# Reading a nanobody interface on HutZ, one mutation at a time

The target is HutZ, a heme utilization protein from Cerasicoccus, and the sequence here may cover just one domain of it. The site centres on a helix near the N-terminus, where small alanines sit among charged and polar side chains. The binder is a nanobody of 115 residues.

Target sequence: MPEIDNTIAATEADFAKLIANTRSLMLATAGKSPTPESSYVPYIRDEQGAFYIFVSEMARHTINLRGGNPASIMIIEDEADAVQIFARRRATFTCQPEEIARDSEECTMRLDAFRARFGGMIDTLAGMSDFHLIKLTPTSGRVVLGFAAAFRVTGDNWDQLEQRVATGAKGHR

Starting nanobody: QVQLQESGGGLVQAGGSLRLSCAASGSFDDDFVMTWYRQAPGKQREWVATMLGVPRAAYASSVEGRFTLSRDNAKNTVYLQMNSLKPEDTAVYYCNLSIPIKDYWGQGTQVTVSS

Numbering runs sequentially along each chain, with no antibody scheme applied. All structures and binding changes here come from computation, and none has been checked by measurement.

At the start, the nanobody's Val33, Trp47, Thr50 and Ala58 cover the target's Ala9, Ala10, Ala13, Ala16 and Ala20. CDR3 meets the target's Lys17, Asn21 and Arg23, CDR2 reaches Glu12 and Asp159, and CDR1 faces Arg117. Every mutation is made in the nanobody and compared with the working design, meaning the best one so far.

## Aspartate in place of Pro100

Aspartate in place of Pro100 is predicted to be an affinity-reducing change. This CDR3 proline rests against the target's Arg23, so an acid might seem a natural partner. However, the variant has no reliable pose, and no salt bridge can be claimed. Proline restricts the backbone, and that stiffness may help position the loop.

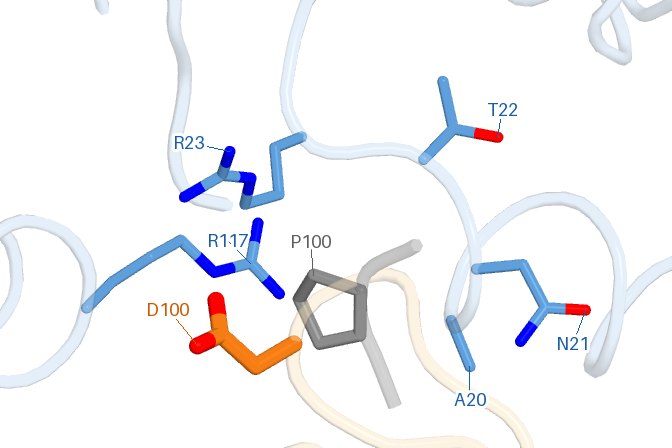
Aspartate in place of Pro100, overlaid on the earlier pose near the target's Asn21 and Arg23, with the old side chain gray, the new one orange and target residues blue. Dashes in these pictures mark polar contacts in a single prediction; a bond that most other predictions lack is treated as absent in the text.

## Serine in place of Asp103

With serine in place of Asp103, recognition of the target is expected to deteriorate. The CDR3 aspartate forms a salt bridge with the target's Lys17 and a hydrogen bond with Asn21. Serine is shorter and uncharged, so it probably cannot do both jobs, although the model leaves its placement uncertain.

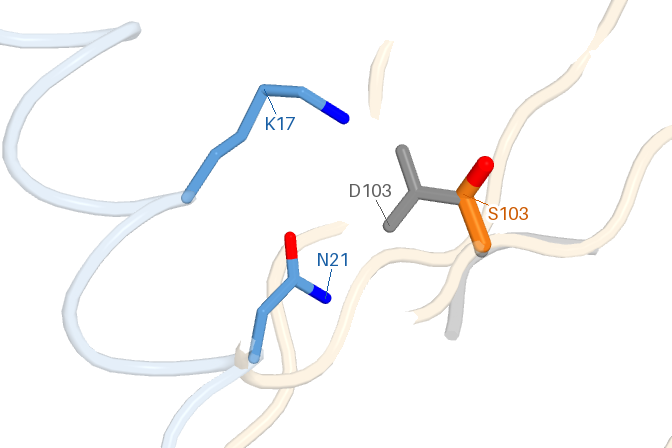
Serine in place of Asp103, overlaid on the earlier pose with the target's Lys17 and Asn21.

## Glycine in place of Ser98

Glycine in place of Ser98 yields a binder predicted to grip less firmly than the working design. Ser98, also in CDR3, hydrogen-bonds to the target's Lys17. Glycine removes the hydroxyl and makes the backbone more flexible. Either could matter, and there is no dependable pose to tell them apart.

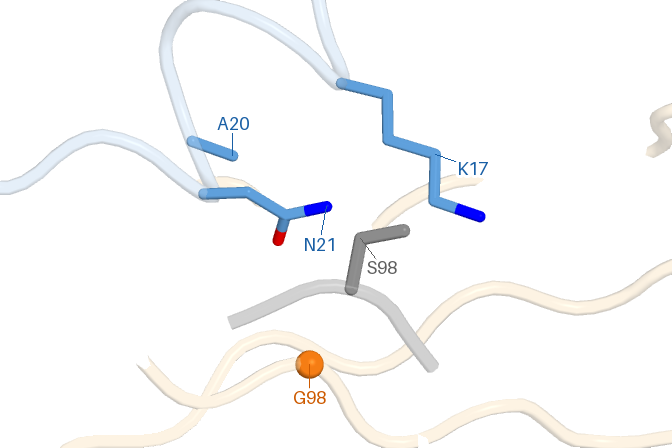
Glycine in place of Ser98, beside the target's Lys17, Ala20 and Asn21.

## Arginine in place of Ser98

The variant with arginine in place of Ser98 probably binds less strongly, going by the prediction. Its binding geometry is unresolved, but it puts a bulky positive group where a small hydroxyl meets the target's positive Lys17. Taken with the glycine result, this suggests the position needs a compact hydrogen-bond acceptor.

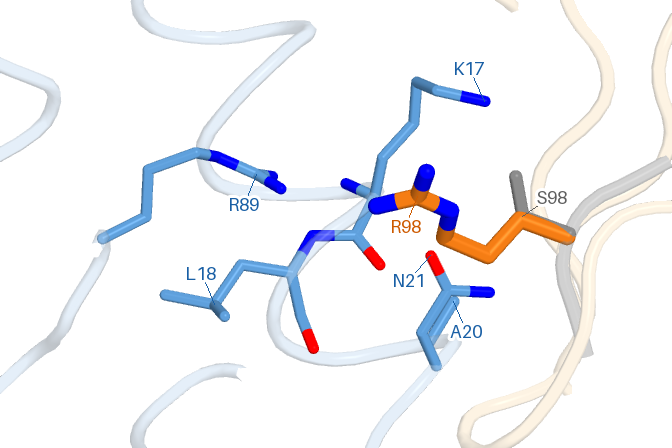
Arginine in place of Ser98, overlaid on the earlier pose near the target's Lys17 and Asn21.

## Asparagine in place of Asp103

For asparagine in place of Asp103, computed binding deteriorates relative to the working design. Asparagine keeps roughly the same shape and can still form hydrogen bonds, but it cannot make a salt bridge to the target's Lys17. No trustworthy pose emerges. Since serine and asparagine both fall short, the negative charge is the likeliest missing ingredient.

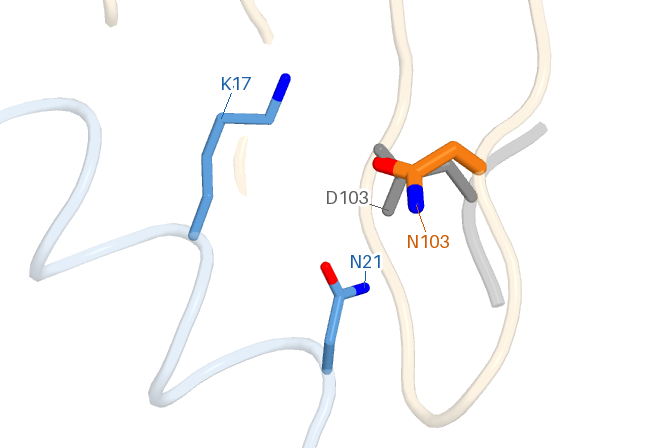
Asparagine in place of Asp103, with the target's Lys17 and Asn21.

## Glycine in place of Thr35

In the modelled complex, glycine in place of Thr35 lowers affinity. This CDR1 threonine only grazes the target's Lys17, and the variant cannot be placed with confidence, so contacts do not explain the result. Threonine suits beta structure much better than glycine does, and it may be supporting the nanobody's own fold.

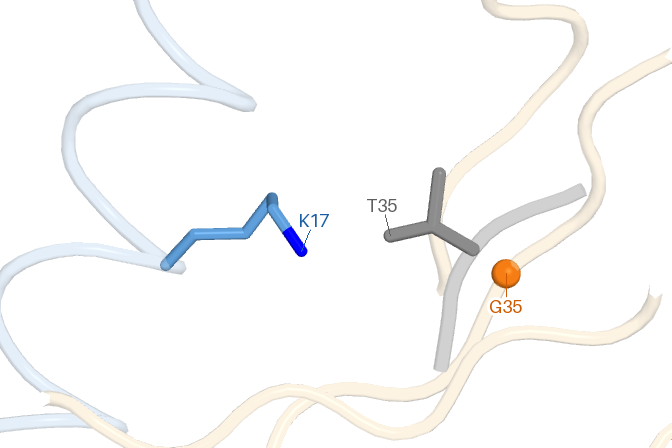
Glycine in place of Thr35, overlaid on the earlier pose near the target's Lys17.

## Isoleucine in place of Pro100

Put isoleucine in place of Pro100 and predicted recognition gets worse. Isoleucine could in principle offer the target's Arg23 a nonpolar surface, as proline does, but the model settles on no clear arrangement. With both an acidic and a hydrophobic replacement losing ground, the ring's particular shape or rigidity seems to be what counts.

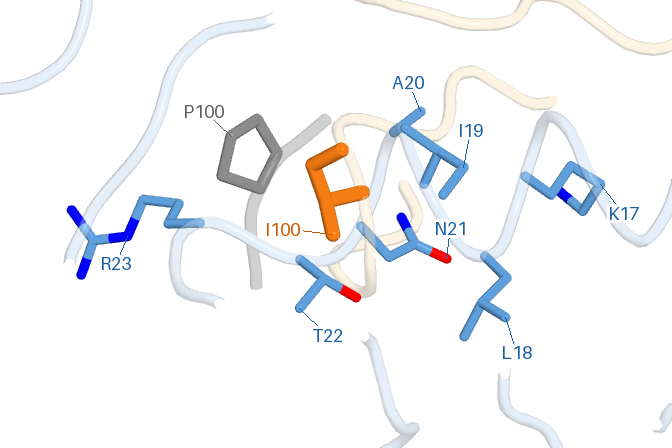
Isoleucine in place of Pro100, overlaid on the earlier pose along the target's Lys17 to Arg23.

## Phenylalanine in place of Ala58

Phenylalanine in place of Ala58 gives a looser computed grip on the target. The CDR2 alanine sits against the target's Ala9, a meeting of very small side chains. An aromatic ring may simply not fit there, though the pose is too uncertain to demonstrate a clash.

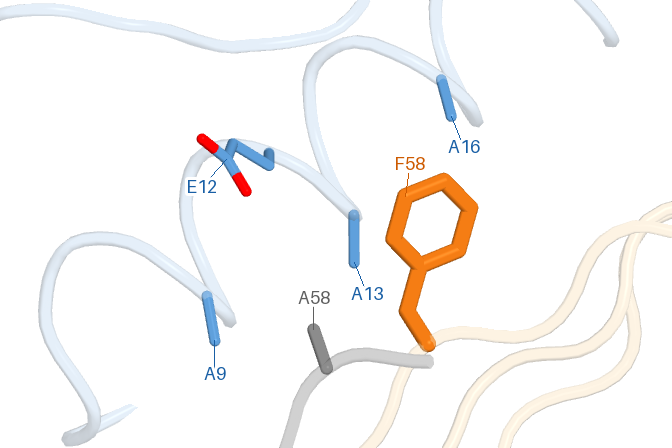
Phenylalanine in place of Ala58, near the target's Ala9, Glu12 and Ala13.

## Serine in place of Arg56

With serine in place of Arg56, the nanobody is predicted to bind more weakly. This CDR2 arginine forms salt bridges with the target's Glu12 and Asp159. The variant lacks a convincing pose, but serine has neither the reach nor the charge to link those acids, which plausibly accounts for the loss.

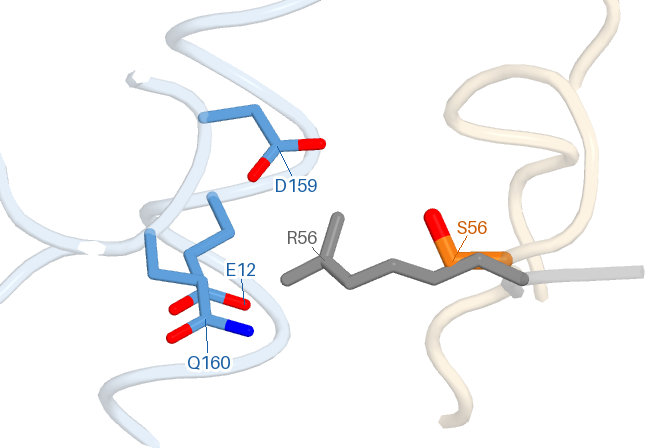
Serine in place of Arg56, overlaid on the earlier pose with the target's Glu12, Asp159 and Gln160.

## Methionine in place of Ile101

For methionine in place of Ile101, modelled binding declines. Ile101 in CDR3 makes a backbone-to-backbone hydrogen bond with the target's Asn21 and leans on Arg23. Methionine's contacts cannot be assigned reliably, but its flexible, unbranched chain may hold the loop less steadily. The starting sequence remains the working design.

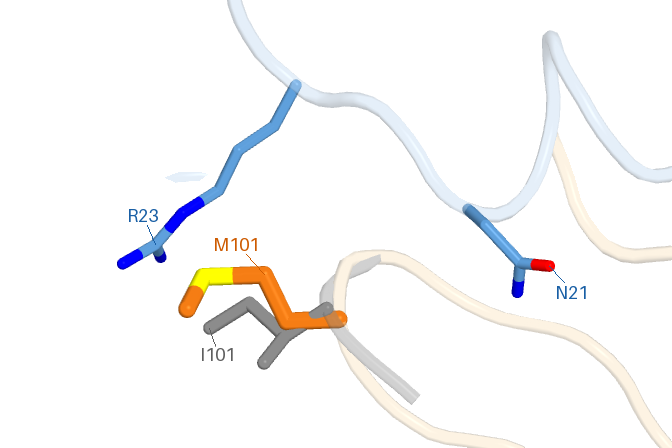
Methionine in place of Ile101, beside the target's Asn21 and Arg23.

## Serine in place of Gly53

Serine in place of Gly53 is predicted to enhance affinity by a large margin. The CDR2 glycine has no lasting contact with the target, whereas serine hydrogen-bonds to the target's Asp159. The nanobody's neighbouring Leu52 also gains packing against the target's Glu12.

A hydroxyl is a good donor for a carboxylate, and replacing glycine narrows the shapes a loop can take. The benefit may therefore combine a direct bond with a better-seated CDR2. This variant becomes the working design.

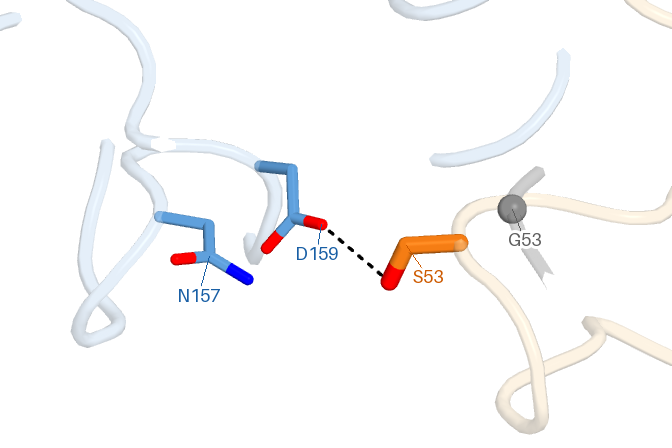
Serine in place of Gly53, with the target's Asn157 and Asp159.

## Aspartate in place of Pro100, with Ser53 present

If aspartate goes in place of Pro100 in this new background, recognition is expected to deteriorate sharply. Proline's contact with the target's Arg23 again gives way to an ill-defined complex. The improved CDR2 apparently cannot compensate for disturbing CDR3, so the proline stays.

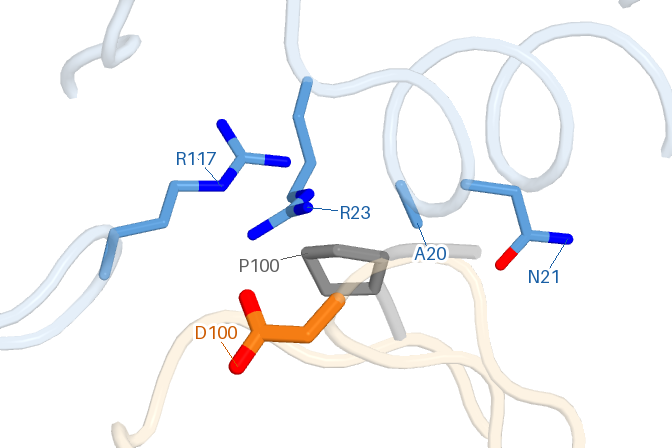
Aspartate in place of Pro100, near the target's Asn21, Arg23 and Arg117.

## Methionine in place of Asp31

Methionine in place of Asp31 yields a binder predicted to hold the target more firmly. The CDR1 aspartate forms a salt bridge with the target's Arg117. Methionine gives that up and instead packs against the target's Ile44, Arg45 and Arg117.

Arginine has a hydrocarbon stem as well as a charged tip, so these residues can present a fairly nonpolar surface. Covering it is probably worth more than the lost ion pair, especially as the nanobody's Asp29 still pairs with Arg117. Met31 joins Ser53 in the working design.

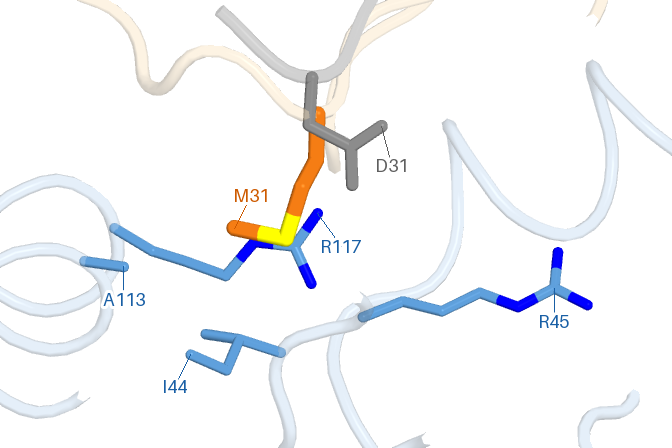
Methionine in place of Asp31, among the target's Ile44, Arg45, Ala113 and Arg117.

## Glycine in place of Ile101

The variant with glycine in place of Ile101 is computed to bind less strongly. By now the isoleucine's only steady contact is its backbone hydrogen bond to the target's Asn21, and glycine keeps it, so the contacts leave the drop unexplained. A branched side chain may steady CDR3 in a way that neither glycine nor methionine does. Ile101 is retained.

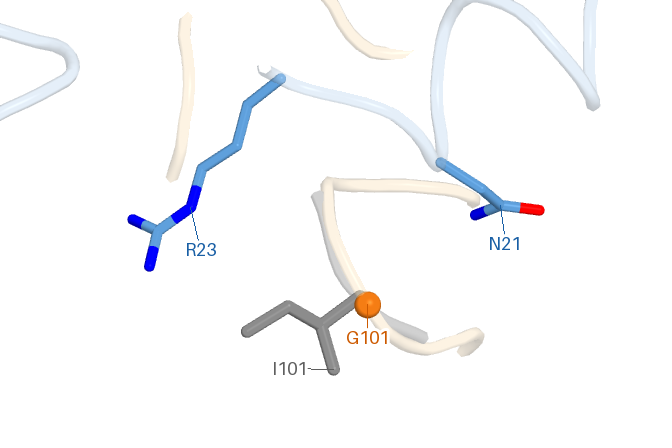
Glycine in place of Ile101, beside the target's Asn21 and Arg23.

## Valine in place of Leu52

For valine in place of Leu52, predicted binding falls far below that of the working design. This CDR2 leucine has packed against the target's Glu12 since Ser53 arrived. Valine is shorter and branches closer to the backbone, so it might miss that contact or distort the loop. With no secure pose, both remain guesses, and leucine stays.

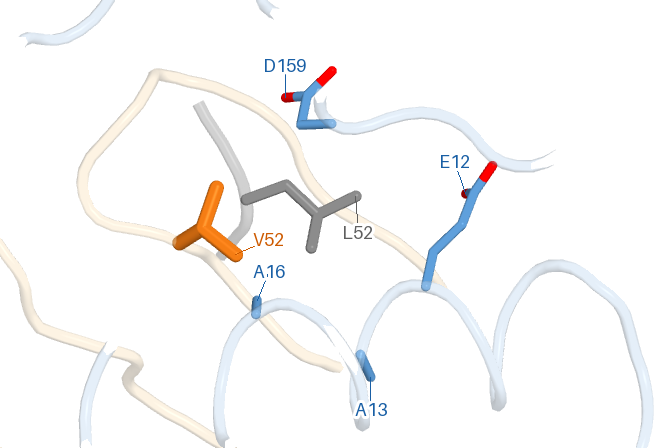
Valine in place of Leu52, overlaid on the earlier pose near the target's Glu12 and Asp159.

## The resulting design

The best design overall carries serine in place of Gly53 and methionine in place of Asp31. It is predicted to bind far better than the starting nanobody, with moderate confidence in the modelled interface.

Final nanobody: QVQLQESGGGLVQAGGSLRLSCAASGSFDDMFVMTWYRQAPGKQREWVATMLSVPRAAYASSVEGRFTLSRDNAKNTVYLQMNSLKPEDTAVYYCNLSIPIKDYWGQGTQVTVSS

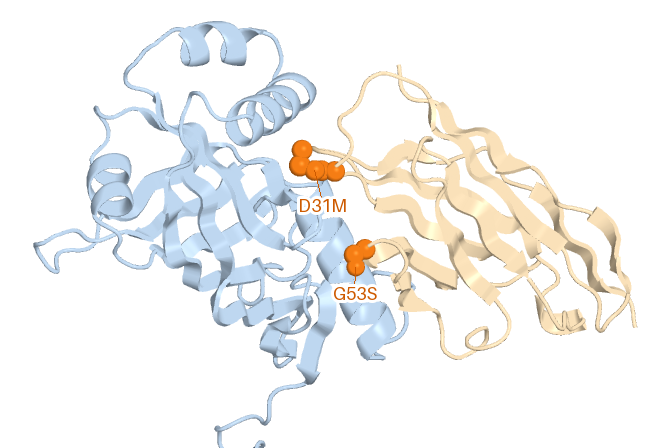
The whole final complex, with the target pale blue, the nanobody pale orange, and its Met31 and Ser53 side chains as orange spheres.

## What this target wants from a binder

Around the target's Lys17 and Asn21, the predictions favor a negative charge at nanobody position 103 and a small hydroxyl at 98, with Pro100 and Ile101 apparently shaping the loop. Around the target's Glu12 and Asp159, they favor a long positive side chain at 56, a small hydrogen-bond donor at 53 and leucine's reach at 52.

Beside the target's Ile44, Arg45 and Arg117, they prefer a flexible nonpolar residue at 31, while Asp29 supplies the salt bridge. The nanobody's Val33, Trp47 and Thr50 cover the helix alanines, and Asn96 and Ile99 add hydrogen bonds, though none of these is tested by mutation.

The predictions argue against bulk at 58 or 98, neutralizing 56 or 103, shortening Leu52, and glycine at 35, 98 or 101. They also warn against choosing an acid just because a target arginine is nearby: at both 31 and 100, an uncharged residue does better than aspartate.